Target, a CBS domain-containing protein from the Terrabacteria group: MASTLEVMQLTDVMSTTLVAVSPETRIGEAARKMVDSDVGAAIVLAPGDELVGVITERDLMRCVSEGIEPNRPVSDRMTRHVLTASPTTELAEAMALMVDGHFRHLPVVNDEGNVIGLASMRDLMAYTSLRLRHGSLGSDDDLDPAEVIATIHRMRTGAA

Starting minibinder: MEKLLQKVSSPIKRNGKSYFLDIERYKKEEDGIEFLELRLYRREGNERFLKHTLPFDEDFYFIN

A model of the two together, with the target as the first chain:
């Protein structure tokens, strides 16, 4: 049980569907891109592909509640000082970082500093839940993380 | 009432400090829906200090 979770790494479960915007991108445009790509967060890249922030669905909801105009730039409301993880970071460590920091999206960067994926707490918990249930049935079989996450995503959109 | 089905504890070392993440799988008795609860503890010597619990309220992640 614990060793199985400790072996699973972010590269196994992260989303590679990335929405990137610039700090000057309008909040409304960022929201549209996130809706069009069906993602809960966009990364904010400065010139040279420098990761400078993350803007999330929760950030957008906060903008609405505070009356922030959608023409304002994402840099006004994005999360700065973004904590990142490597593709080899274990799931438990990634979840702990998100719990401790009260955030739900963790950019994954490679050794070159490029963002190659995005881990979401919801997806990690869903995958962990299925791994725990699968393991308690005594099977160690082909649980494909990408297929699991895609299935959970479809199930969420089908809720009545 | 919820019934604890499973508990896994994962040790984590970060920045010279020790933590562990408890992952608990529960089943609600009234409808059989399962959910996870995460608790992050910081370890100091022989003591464990609860830092955070997730989910809060309506943020539960159900797996049925």
């Amino acid at each position: 049980m614990a060793s199985t979770l400790e072996v699973m790494q972010l590269t196994d479960v992260m989303s590679t569907t990335l929405v990137a915007v610039s700090p000057e991108t309008r909040i409304g445009e960022a929201a549209r891109k996130m809706v069009d790509s069906d993602v809960g967060a966009a990364i904010v890249l400065a010139p040279g592909d420098e990761l400078v922030g993350v803007i999330t669905e929760r950030d957008l909801m906060r903008c609405v509640s505070e009356g922030i105009e959608p023409n304002r730039p994402v840099s006004d409301r994005m999360t700065r000082h973004v904590l990142t993880a490597s593709p080899t970071t274990e799931l438990a460590e990634a979840m702990a970082l998100m719990v401790d920091g009260h955030f739900r999206h963790l950019p994954v960067v490679n050794d070159e500093g490029n963002v190659i994926g995005l881990a979401s707490m919801r997806d990690l918990m869903a995958y962990t839940s299925l791994r725990l249930r699968h393991g308690s049935l005594g099977s160690d079989d082909d649980l494909d993380p990408a297929e699991v996450i895609a299935t959970i995503h479809r199930m969420r959109t089908g809720a009545a | 009432m919820e019934k604890l089905l499973q508990k896994v504890s994962s040790p984590i070392k970060r920045n010279g400090k020790s933590y562990f993440l408890d992952i608990e799988r529960y089943k609600k008795e009234e409808d059989g829906i399962e959910f996870l609860e995460l608790r992050l503890y910081r370890r100091e010597g022989n003591e464990r200090f609860l830092k955070h619990t997730l989910p809060f309220d309506e943020d539960f992640y159900f797996i049925n």

The site was a largely helical face of the target. Its nonpolar center included Ala92, Met95, Ala96, Val99, Met121 and Met125, bordered by the charged Glu93, Asp100, Arg104, Arg122 and Arg133. The binder covered it with four strands and a C-terminal loop. All structures and effects described here were computed, and none was tested experimentally.

## Variant 1: R25T

The predicted effect of R25T was weaker binding. Binder Arg25, on strand 2, had lain against target Arg133 despite their like charges. Threonine removed that charge, but no reliable pose emerged, so the long side chain may have contributed useful packing. The starting design remained the current lead.

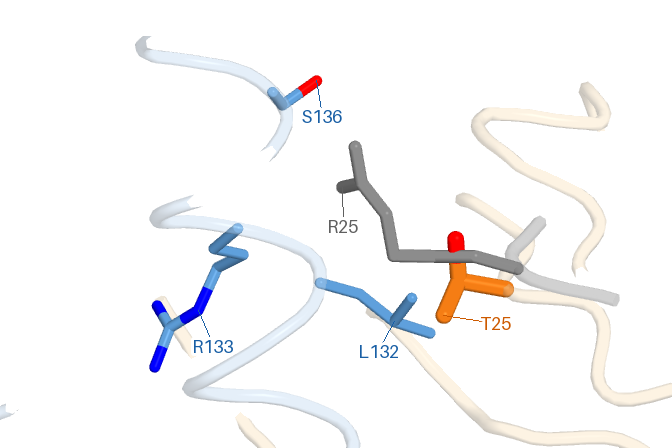
R25T near target Leu132, Arg133 and Ser136, with the old side chain gray, the new one orange and target residues blue. The close-ups each come from a single predicted structure, whose polar contacts are dashed; a bond that most other predictions lack is treated as absent in the text.

## Variant 2: S10F and L36Y

For the S10F and L36Y mutant, predicted binding was enhanced. On strand 1, binder Ser10 had only grazed target Ala92, whereas phenylalanine packed against it and target Glu6. On strand 3, binder Tyr36 kept leucine's contacts with target Met125 and Ser129, gave up Thr128 and hydrogen-bonded to Arg133. Both rings plausibly covered more surface, although their contributions were not separated. This variant became the current lead.

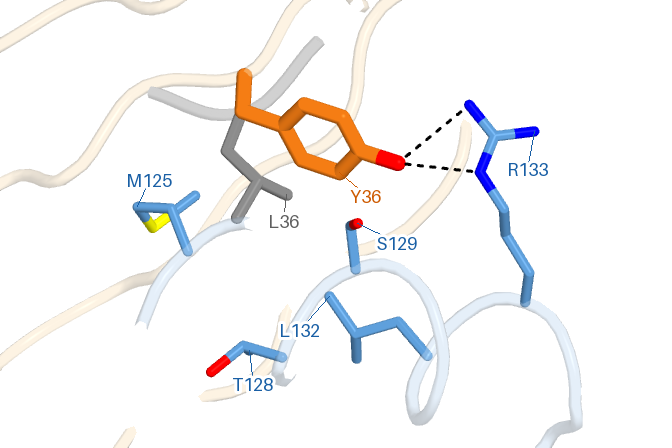
L36Y with target Met125, Thr128, Ser129 and Arg133.

## Variant 3: E34Q

Swapping in E34Q was predicted to leave an about equally good binder. Binder Glu34, on strand 3, had formed a salt bridge with target Arg133, while neutral glutamine found no lasting partner. The bridge apparently added little, as is common for exposed charge pairs. The mutation was not kept.

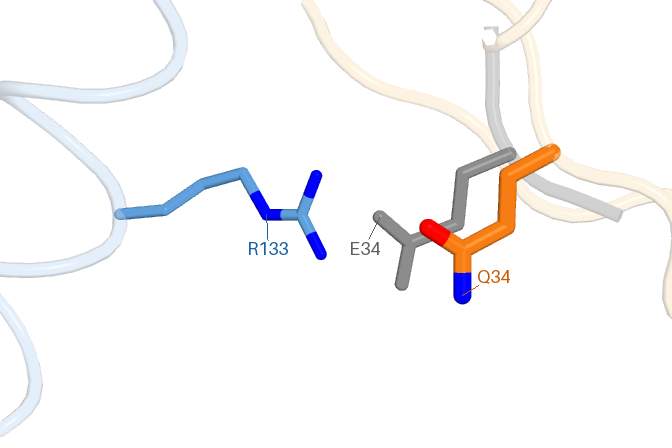
E34Q beside target Arg133.

## Variant 4: I23M and H52M

Together, I23M and H52M were expected to weaken binding. On strand 2, binder Met23 extended isoleucine's contact with target Thr128 to Met125, Ser129 and Leu132. On strand 4, binder Met52 still touched target Val99 and His102 but lost histidine's packing and hydrogen bond with Asp100. That loss may have outweighed the added contact, though either mutation could have been responsible. Both were dropped.

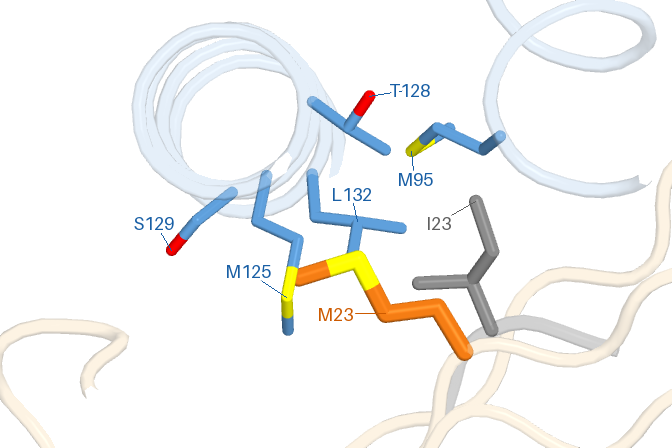
I23M among target Met125, Thr128, Ser129 and Leu132.

## Variant 5: L40F

With L40F, modelled binding was enhanced. Like leucine, binder Phe40 on strand 3 rested on target Ala96, Val99 and Asp100, so the larger ring probably filled the same patch more fully. Binder Arg14 also gained a salt bridge to target Asp100, while that between binder Glu34 and target Arg133 disappeared. This variant became the current lead.

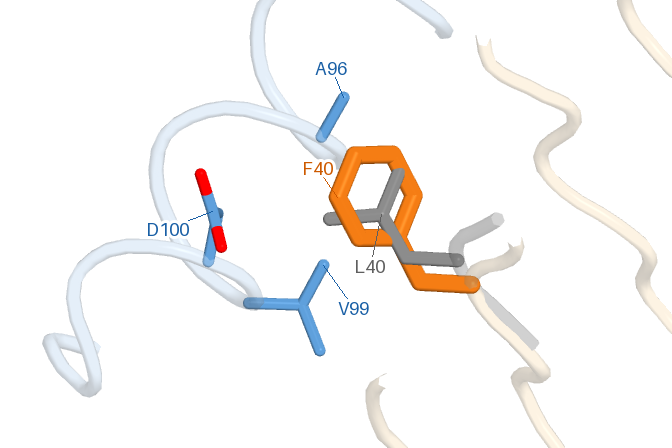
L40F over target Ala96, Val99 and Asp100.

## Variant 6: F56Y and Y61L

Introducing F56Y and Y61L was predicted to leave a much weaker binder. Binder Phe56, on strand 4, had packed against target Met121 and Met125; tyrosine instead hydrogen-bonded to Ser129. In the binder's loop, Leu61 touched target Ser129, whereas Tyr61 had touched Arg122. The whole pose shifted, possibly because a hydroxyl suited the methionine patch poorly, but neither mutation was tried alone. The current lead was retained.

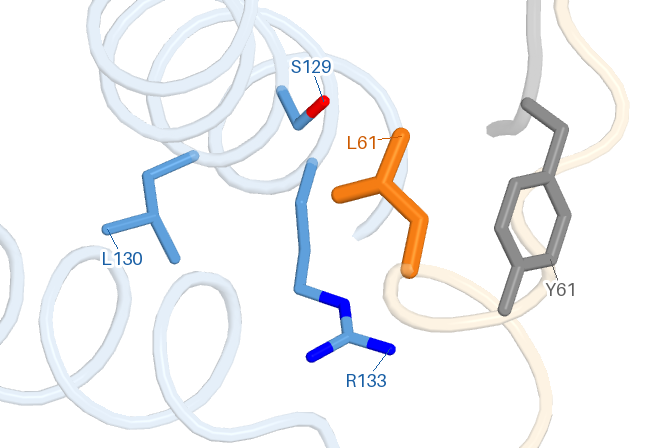
Y61L near target Ser129, Leu130 and Arg133, with the old binder laid onto the new pose.

## Variant 7: H52R

The expected effect of H52R was that binding weakened. Binder Arg52 kept histidine's packing against target Val99 and His102, and hydrogen-bonded to His102 and the Val99 backbone. Despite its positive charge, it lost the hydrogen bond to target Asp100. Binder Phe10 and Ile23 also lost some packing, so the cost may not have been purely local. The mutation was not kept.

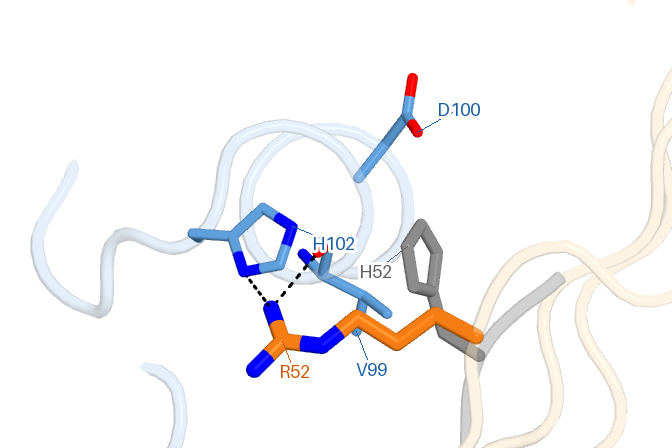
H52R with target Val99, Asp100 and His102.

## Variant 8: S9A and F40M

For the S9A and F40M mutant, predicted binding was greatly diminished. Binder position 9, on strand 1, had no persistent target contact with either side chain. Binder Met40 still reached target Ala96 and Val99, but no longer Asp100. Replacing the ring with a flexible chain seemed the likelier cause, although an indirect effect of S9A was not excluded. Both were dropped.

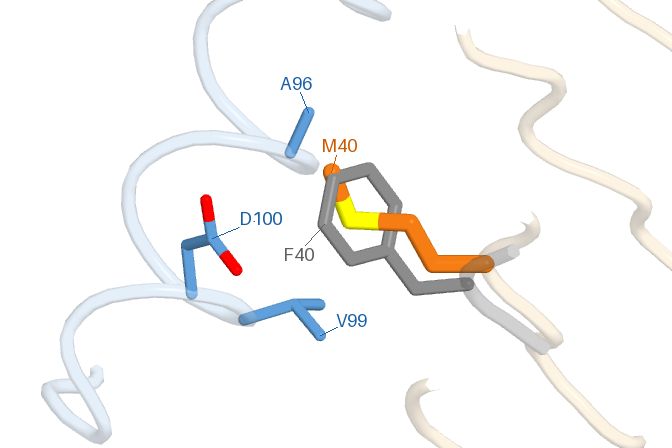
F40M over target Ala96, Val99 and Asp100.

## Variant 9: F62P

Swapping in F62P was expected to give a stronger binder. In the binder's loop, Phe62 had touched target Arg104 and Met121, and proline kept only Arg104. Binder His52 regained packing against target Asp100, but other contacts were lost, leaving no clear explanation. Proline may have stiffened the loop in a favorable shape. This variant became the current lead.

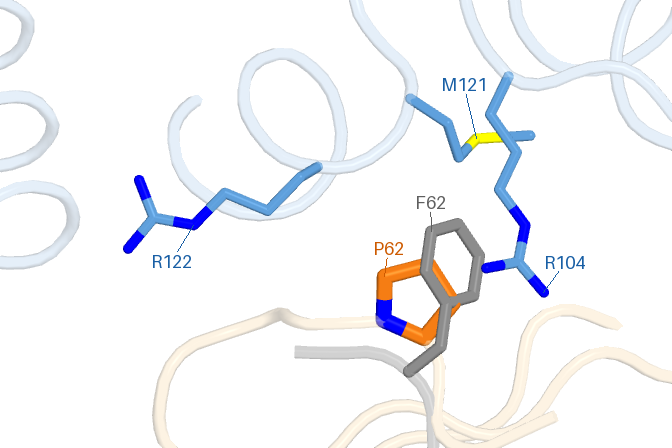
F62P near target Arg104, Met121 and Arg122.

## Variant 10: Y61N

Y61N was predicted to leave binding neither stronger nor weaker. Binder Tyr61 had packed against target Arg122, and asparagine hydrogen-bonded to the same residue. This loop position apparently accepted either way of engaging the arginine. The current lead was unchanged.

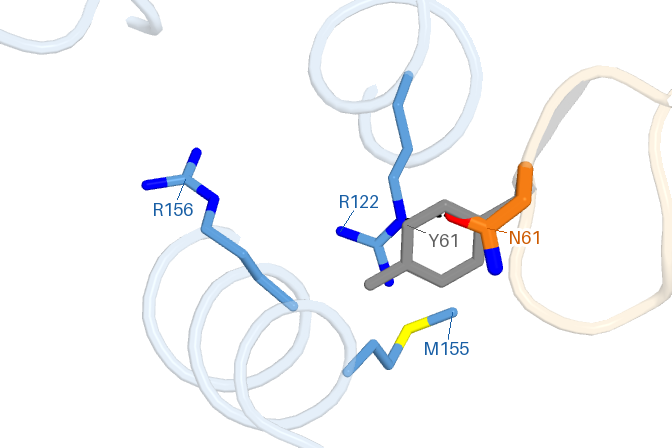
Y61N near target Arg122, Met155 and Arg156.

## Variant 11: L21Y

With L21Y, predicted binding was greatly diminished. Binder Leu21, on strand 2, had sat against target Ala92 and Met95, and the tyrosine variant could not be placed reliably. A bulky ring with a polar tip probably did not fit this nonpolar spot. Leucine was retained.

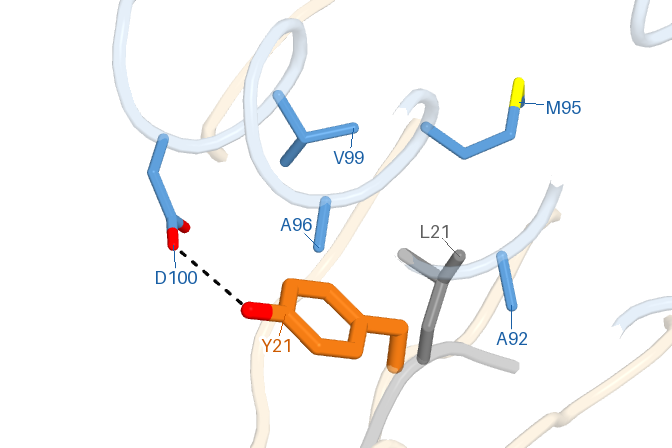
L21Y near target Ala92, Met95 and Ala96.

## Variant 12: H52R and D59N

Introducing H52R and D59N was predicted to leave an about equally good binder. Binder Arg52 again traded contact with target Asp100 for hydrogen bonds to His102 and the Val99 backbone. In the loop, binder Asn59 kept aspartate's backbone hydrogen bond to target Arg122 and its packing against Met155. The contacts did not reveal why the earlier H52R penalty was absent; this variant also differed in carrying Pro62. Neither mutation was kept.

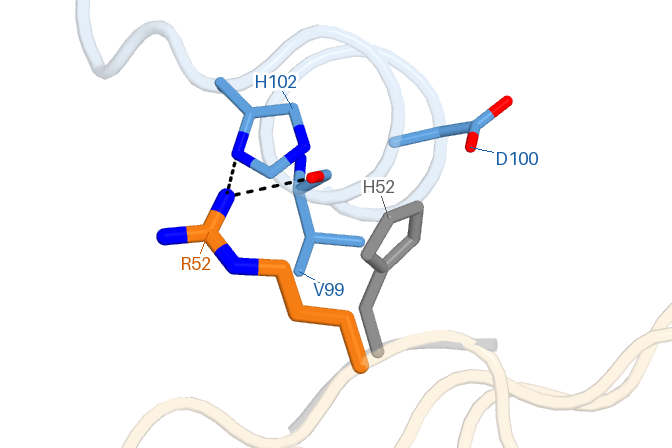
H52R beside target Val99, Asp100 and His102.

## Variant 13: D59N

The computed effect of D59N alone was essentially unchanged binding. Its contacts with target Arg122 and Met155 persisted. Because the hydrogen bond involved the backbone, the side chain's charge probably mattered little. The current lead stood.

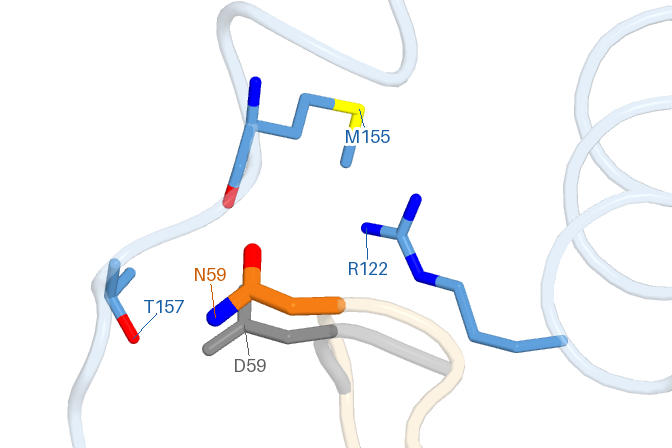
D59N near target Arg122, Met155 and Thr157.

## Variant 14: I12V

For the I12V mutant, modelled binding was preserved. Binder Ile12, on strand 1, had touched target Ala92, Glu93 and Ala96, and the shorter valine lost only Glu93. Covering the alanines seemed sufficient. The mutation was not carried forward.

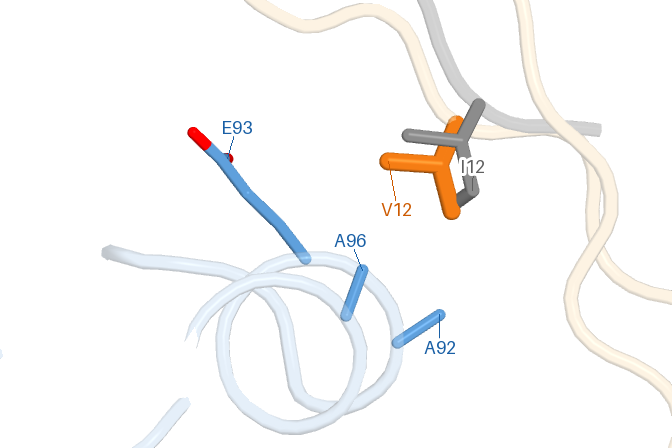
I12V against target Ala92, Glu93 and Ala96.

## Variant 15: P62W

Swapping in P62W was expected to leave a much weaker binder. Tryptophan touched target Arg104 as proline had, but distant packing was lost, including binder Tyr36 against target Met125 and binder His52 against target Asp100. Added bulk or a looser loop may have unsettled the interface. Proline was retained.

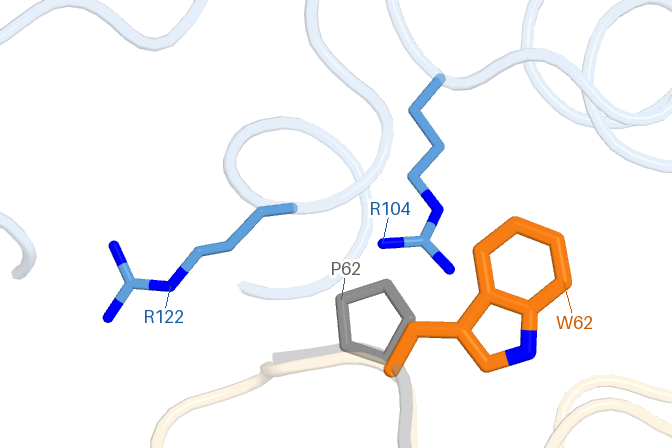
P62W beside target Arg104 and Arg122.

## Variant 16: I12Y

The predicted effect of I12Y was much weaker binding. Whereas binder Ile12 had rested on target Ala92, Glu93 and Ala96, tyrosine yielded no dependable pose. Given that valine was tolerated, the space against this helix was probably too tight for a ring. The current lead was unchanged.

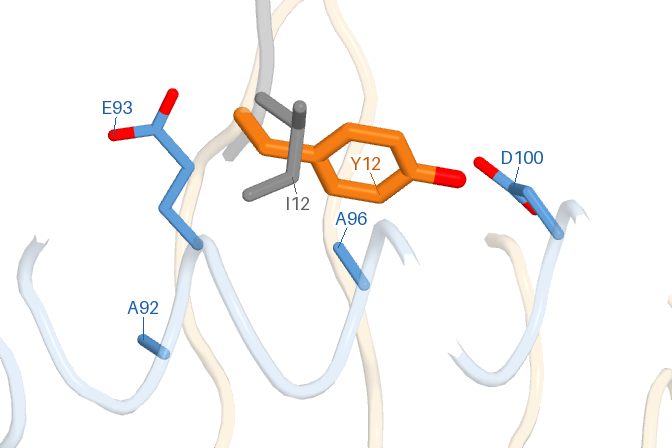
I12Y near target Ala92, Glu93 and Ala96.

## Variant 17: F56L

With F56L, predicted binding was greatly diminished. Binder Phe56 had lain against target Met121 and Met125, and leucine left the binding mode uncertain. Aromatic rings pack well against methionine sulfur, and hydrophobicity alone apparently did not suffice. Phenylalanine was retained.

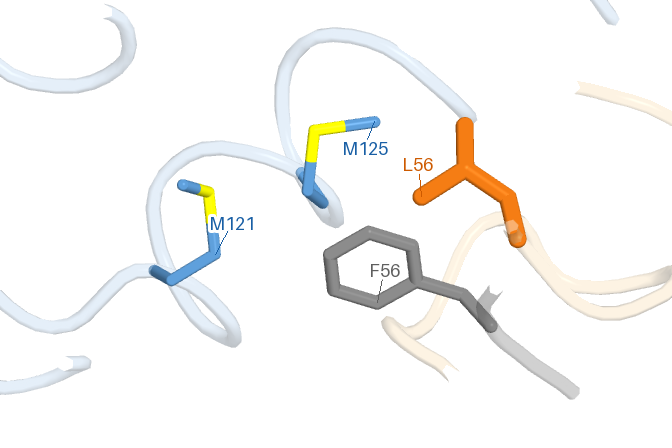
F56L beside target Met121 and Met125.

## Final design and target preferences

The best design carried S10F, L36Y, L40F and F62P. It had a confidently modelled interface and was predicted to bind far better than the starting design.

Final sequence: MEKLLQKVSFPIKRNGKSYFLDIERYKKEEDGIEFYELRFYRREGNERFLKHTLPFDEDFYPIN

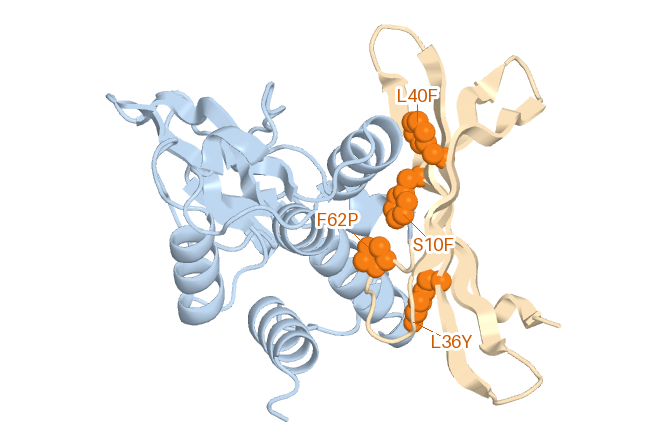
The final complex, with the target pale blue, the binder pale orange and side chains that differ from the start shown as orange spheres.

The predictions favored a nonpolar core with side chains matched to the available space. Phenylalanine suited binder position 40, over target Ala96 and Val99, and position 56, against target Met121 and Met125. Binder Phe10 and Tyr36 helped as a pair. Near target Ala92, the models preferred aliphatic residues: isoleucine or valine at binder position 12 and leucine at 21, with tyrosine to be avoided at both.

Around that core, the predictions favored keeping binder Arg25 over threonine, keeping His52 bonded to target Asp100, and placing proline rather than a large aromatic at binder position 62. Variants with leucine or tyrosine at 56, or methionine at 40, fared badly, although only F56L was tried alone. The negative charges at binder positions 34 and 59 appeared dispensable, and position 61 accepted either tyrosine or asparagine.